Designing a minibinder against a DUF192 protein

A loop phenylalanine, ringed by binder side chains, is the landmark of this site on a DUF192 domain-containing protein from Bacillaceae. More phenylalanines lie on a helix and another loop, and a 94-residue minibinder lays its strands across them. All structures and outcomes here are computed, and none has been confirmed by experiment.

The target sequence is: MKERNILIPYQIKKADSFFKRLKGLMFRKEPLKDEGLWIIPCNAVHMFFMKFPIDVVLLNEQHKVIEMHHSLKPWKMTKPQKAAYSTLELPAGAIEMLDIQIGNRILCQNQQGKVG

The binder starts as: EVDLSKLELLGEPDVDEVLEDGTPAVIFAWPARDESGVTGRAVVIVTKDQLLIAFYPDGQDAPSSFSSDEKILEALGISVDALRRRLEEFAASQ

Predicted structure:
């Protein structure tokens, strides 16, 4: 398991109610830029009504990466991941740019400054 | 997969109105049970041009089935026209 911590340099909003989690980034016209969405609890992602691809990272309760999807396209979805507690939706290309790997621990603005 | 036409609706829907980048949408979420007894939410998302029906089992954030077939709503006793009228009312209030 990787021991590296990754600090996400983007502004991360939290989606923690049924409708916020379901809505996610639906209907948004502009791709994510230096921002993302942390969906909690969440063990799968759907891209219903999305207008652009995103990178998706699935996290366990310790905020460690257990699954990743590069450039997940509109109208695709992931299968439920039993070990996932939350997901992080990032600009397409962010996983590669930030060198995020399975086992890394994710630290983000929501973790450091409270989301609320 | 779940047969959406055989869901049992267990009450009144929760309703959420969404306006994102000028796109009005309405999301309806009924408490529901599938034919195997699994509880969750039957979700209908309505926009001007699209309709999506999905069942989200409790404890799961991916739908077990989804469709755009309006006949499913008829089978569930849900008026498509009523849902579209709700969208039109929301859009007009903007």
């Amino acid at each position: 398991m990787k021991e590296r911590n990754i600090l996400i340099p983007y502004q991360i909003k939290k989606a923690d109610s049924f409708f916020k989690r379901l809505k996610g980034l639906m209907f948004r016209k502009e791709p994510l830029k230096d921002e993302g969405l942390w969906i909690i609890p969440c063990n799968a992602v759907h891209m219903f009504f999305m207008k652009f691809p995103i990178d998706v990272v699935l996290l366990n309760e310790q905020h460690k990466v257990i699954e990743m999807h590069h450039s997940l396209k509109p109208w695709k979805m992931t299968k439920p991941q039993k070990a996932a507690y939350s997901t992080l939706e990032l600009p397409a290309g962010a996983i590669e740019m930030l060198d995020i790997q399975i086992g890394n621990r994710i630290l983000c603005q929501n973790q450091q400054g409270k989301v609320g | 997969e779940v047969d959406l036409s055989k869901l049992e609706l267990l009450g009144e829907p929760d309703v959420d109105e969404v306006l994102e980048d000028g796109t009005p949408a309405v999301i309806f979420a009924w408490p529901a049970r599938d034919e195997s007894g699994v509880t969750g939410r039957a979700v209908v998302i309505v926009t001007k041009d699209q309709l999506l029906i999905a069942f989200y089992p409790d404890g799961q954030d991916a739908p077990s089935s989804f469709s755009s077939d309006e006949k499913i709503l008829e089978a569930l006793g849900i008026s498509v026209d009523a849902l579209r009228r709700r969208l039109e009312e929301f859009a007009a209030s903007q």

Each trial alters the working design, the best so far, and its swaps carry forward only if they improve on it.

If we make I27F and V43M, do we lose affinity? No, predicted affinity holds about level. On binder strand 2, the new ring keeps isoleucine's contacts with target F19 and L22 and also reaches target K23, M26 and F27. On strand 3, methionine meets target F18 and L22 as valine does. The wider reach brings no net benefit in this pairing.

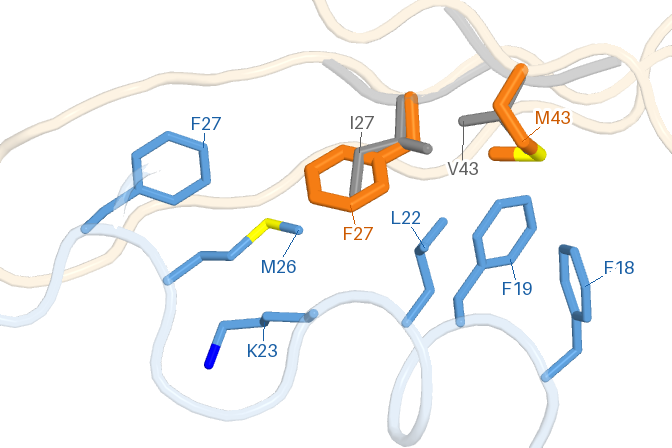
I27F and V43M near target F18, F19, L22 and F27, with old side chains gray, new ones orange and target residues blue. Each close-up shows one of several predicted models, with close polar atoms joined by dashes; the text follows the consensus of the predictions, so the two can differ.

Do A25L and I27K undermine what the working design does well? Yes, predicted binding suffers badly. These strand 2 positions normally cover target F27, F19 and L22, but the variant cannot be placed reliably on the target. Leucine may crowd a tight space, or lysine may bury a charge among nonpolar groups.

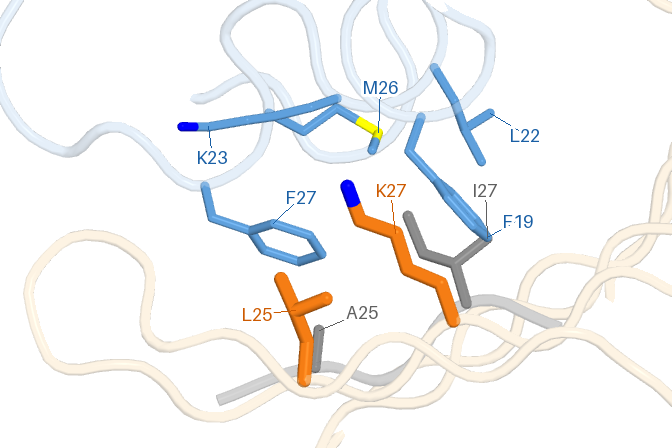
A25L and I27K with target F19, L22, K23, M26 and F27.

Do E20L and L52A make this a better binder? No, it is predicted to be far worse. Binder E20 on strand 1 lies against target F27 and R28, and L52 on strand 4 against target F48 and F49. With both replaced, no dependable binding arrangement emerges, and the blame cannot be divided.

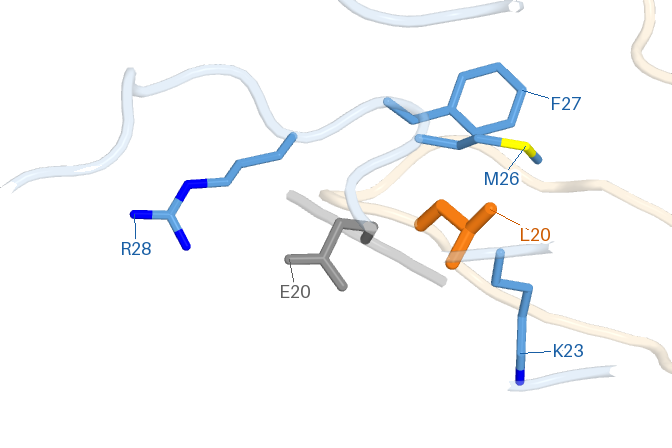
E20L with target K23, M26, F27 and R28.

If we make A62W, do we lose affinity? Yes, predicted affinity falls. This binder loop alanine only grazes target A44 and T78. Tryptophan spreads over target A44 and M77 through P80, while binder Q60 loses contact with P80. The bulky ring may disturb how the loop sits.

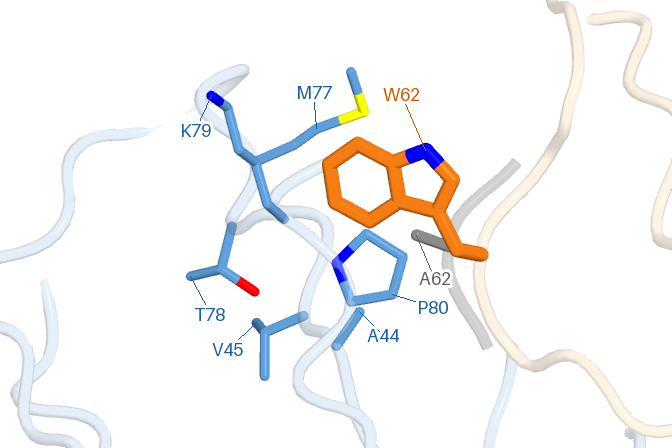
A62W with target A44, M77, T78, K79 and P80.

Does A62S undermine the working design? No, it keeps pace in the prediction. Like alanine, serine only brushes target A44 and T78, now along with P80. A small side chain seems sufficient here, and alanine stays.

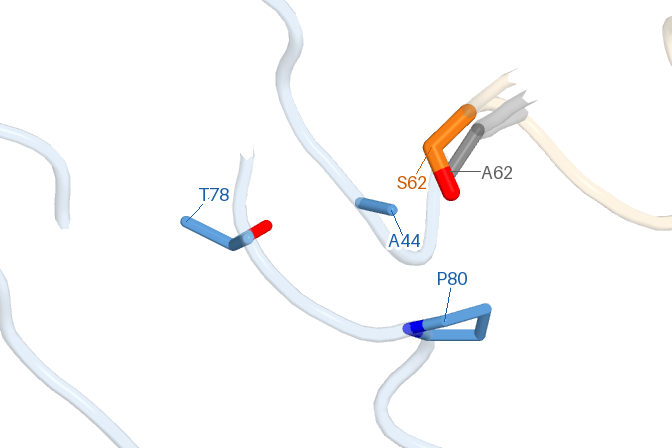
A62S with target A44, T78 and P80.

Do V15I and D61N make a better binder? Yes, the prediction improves, and both join the working design. Binder position 15, on strand 1, skims target F19 either way. In the loop, asparagine gives up aspartate's salt bridge to target R21 but rests against R21 and C42. Elsewhere, binder T47 gains target F49, and binder Q60 loses target P80. A neutral amide may be easier to bury than a carboxylate, though neither swap is tested alone.

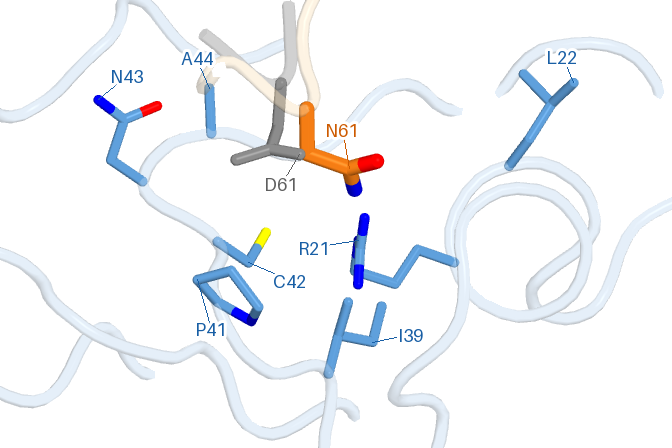
D61N with target R21, P41, C42 and their neighbors.

If we make R41Y, do we lose affinity? Yes, computed affinity drops. Both side chains on binder strand 3 lean on target F18, so the aromatic ring finds no new partner. Binder T47 also loses target F49, but the contacts offer little further explanation.

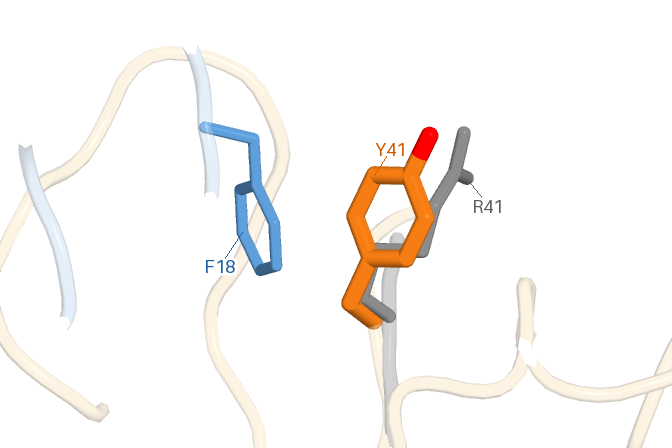
R41Y with target F18.

Do A29L and R41K undermine the existing fit? Yes, modelled binding is much weaker. On strand 2, binder A29 touches target F18 and F19, whereas leucine keeps only F18. Lysine, like arginine, meets F18. Binder D14, E20 and V43 lose target F19, R28 and F18 respectively. Added bulk at position 29 may shift the sheet against the helix, though lysine could share the responsibility.

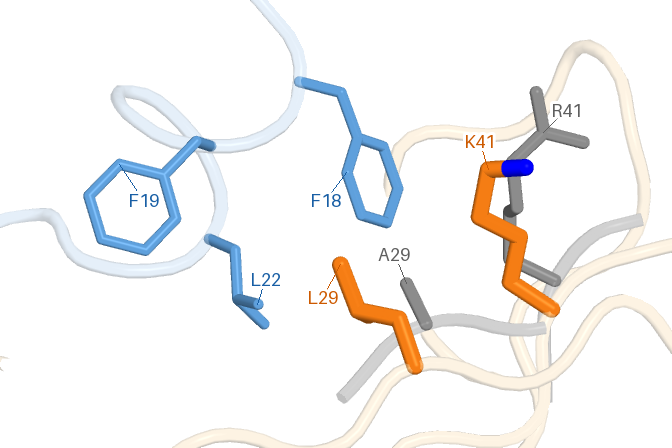
A29L and R41K with target F18, F19 and L22.

Do Y56V and N61L improve the binder? No, they give a worse one in the prediction. On strand 4, binder Y56 contacts target L22 and H46 and hydrogen bonds to the histidine, while valine makes no lasting contact. Leucine at 61 still meets target R21 and C42, and binder V43 loses target F18. Removing the ring is a plausible cause, but the pairing leaves that open.

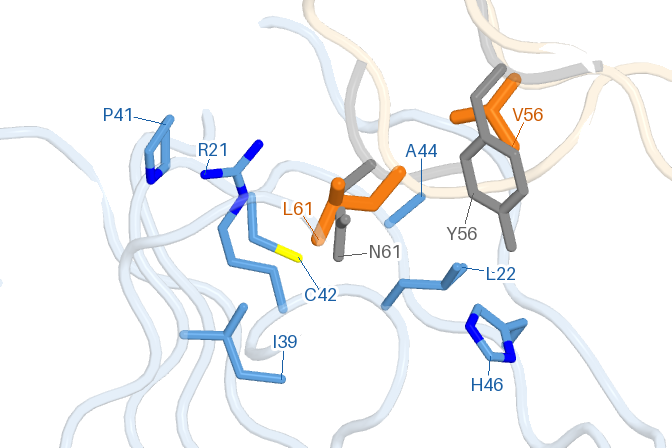
Y56V and N61L with target R21, L22, C42 and H46.

If we make E20R and L52S, do we lose affinity? No, predicted affinity is roughly kept, and the working design stands. Binder E20 by now forms a salt bridge with target K23. Arginine instead hydrogen bonds to the backbone of target G24 and M26, still touching F27 and R28, while binder D16 takes over the bridge. Serine at 52 keeps target F49 but loses F48. Gains and losses may cancel.

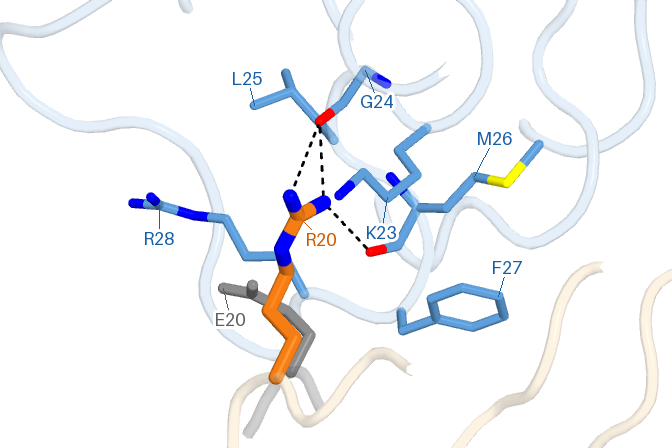
E20R with target K23, G24, M26, F27 and R28.

Do D16E and Q50M undermine what the working design does well? No, they are predicted to build on it, and both carry forward. The partners are unchanged: target F19 for position 16 on strand 1, and target F49 and W75 for position 50 on strand 4. Methionine may suit those rings better than a polar amide does, although the longer glutamate could also contribute.

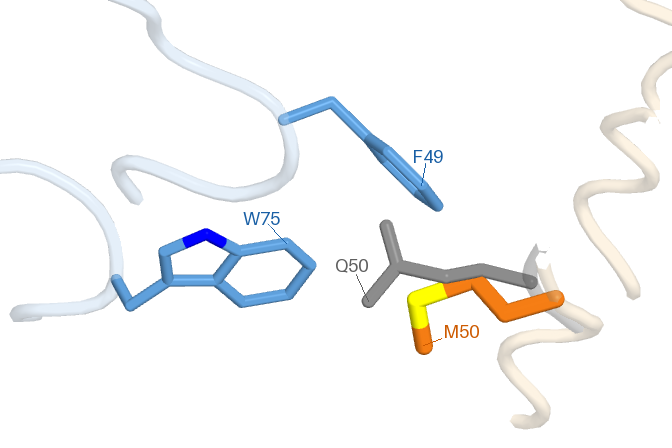
Q50M with target F49 and W75.

Does V46I make a better binder? No, the computed result is worse. Neither side chain at this strand 3 position keeps in touch with the target, so the contacts do not explain the loss.

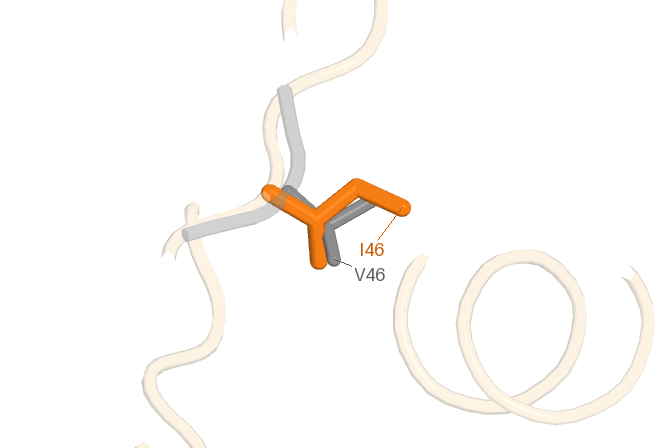
V46I, with no target residue close enough to draw.

If we make E16H and T47S, do we lose affinity? Yes, affinity is expected to fall. Histidine retains glutamate's contact with target F19. On strand 3, threonine sits against target F27 and F49, which serine hardly reaches. The missing methyl group may matter, as may the lost charge at binder position 16.

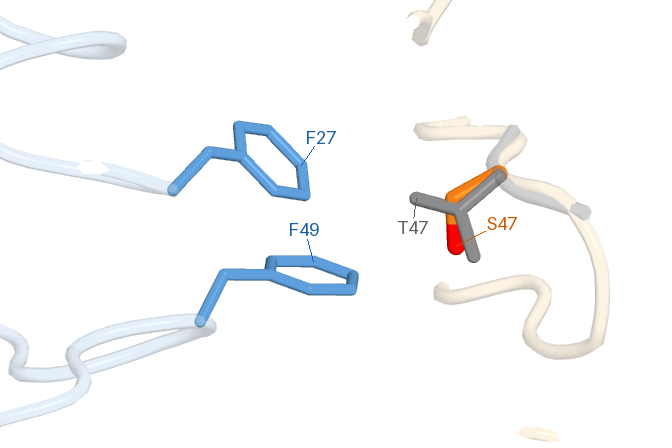
T47S with target F27 and F49.

Does E20S undermine the working design? Yes, the predicted loss is large. Serine still touches target F27 but gives up both the salt bridge to K23 and the contact with R28. Since arginine is tolerated here alongside L52S, the position probably needs length and a polar tip more than one particular charge.

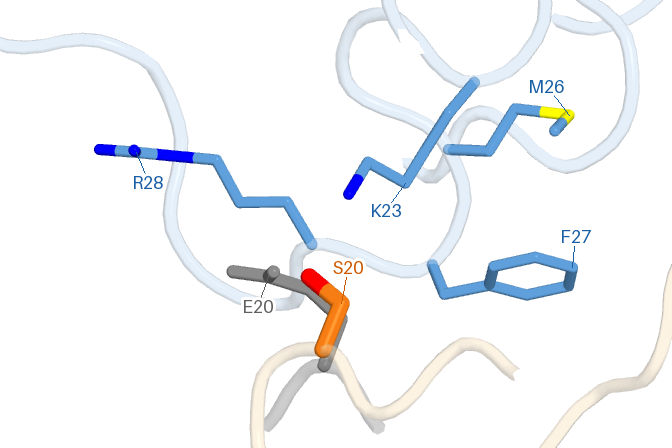
E20S with target K23, M26, F27 and R28.

Does Y56F make this a better binder? Yes, predicted binding improves, and the swap is kept. Phenylalanine cannot make tyrosine's hydrogen bond to target H46, yet it nestles against both H46 and L22. Read beside the valine variant, this suggests that the ring is the useful part, and that the hydroxyl may cost more to bury than its bond repays.

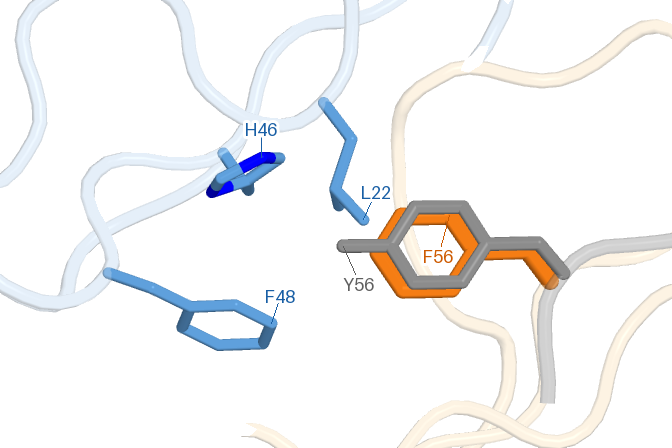
Y56F with target L22, H46 and F48.

If we make D14E and S64T, do we lose affinity? No, modelled affinity is about the same, and neither is adopted. Either acid at binder position 14, on strand 1, lies against target F19. Position 64, on strand 5, has no consistent target partner before or after.

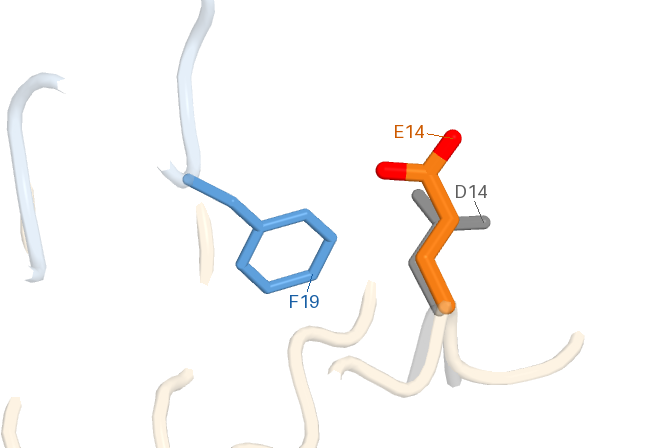
D14E with target F19.

The best design overall carries V15I, D16E, Q50M, Y56F and D61N. It is predicted to bind far better than the starting design, and its interface is modelled with confidence.

Its sequence is: EVDLSKLELLGEPDIEEVLEDGTPAVIFAWPARDESGVTGRAVVIVTKDMLLIAFFPDGQNAPSSFSSDEKILEALGISVDALRRRLEEFAASQ

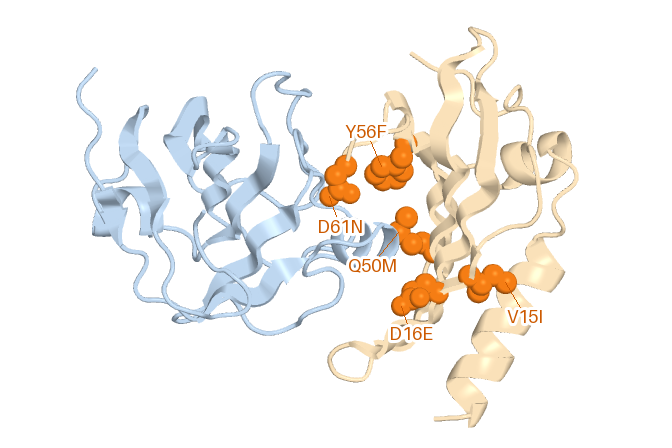
The final complex, with the target pale blue, the binder pale orange and side chains that differ from the start as orange spheres.

The predictions favor a binder whose sheet fits closely over the target's aromatic residues. Binder A25 and T47 meet target F27, while binder I27, A29 and R41 cover the helix face formed by target F18, F19 and L22. Binder M50, L52, P63 and F66 give nonpolar cover to the patch of target F48, F49, W75 and M77. The clearest preferences, from single swaps, are phenylalanine at binder position 56 and a long polar side chain at 20 that reaches target R28. Paired swaps lend less certain support to methionine at 50 and asparagine at 61, which in the final model hydrogen bonds to the backbone of target R21.

The predictions disfavor serine at binder position 20, tyrosine at 41, isoleucine at 46 and tryptophan at 62. More tentatively, they warn against enlarging the alanines at 25 and 29, putting a charge at 27, or trimming the side chains at 47 and 56 until they no longer reach the target.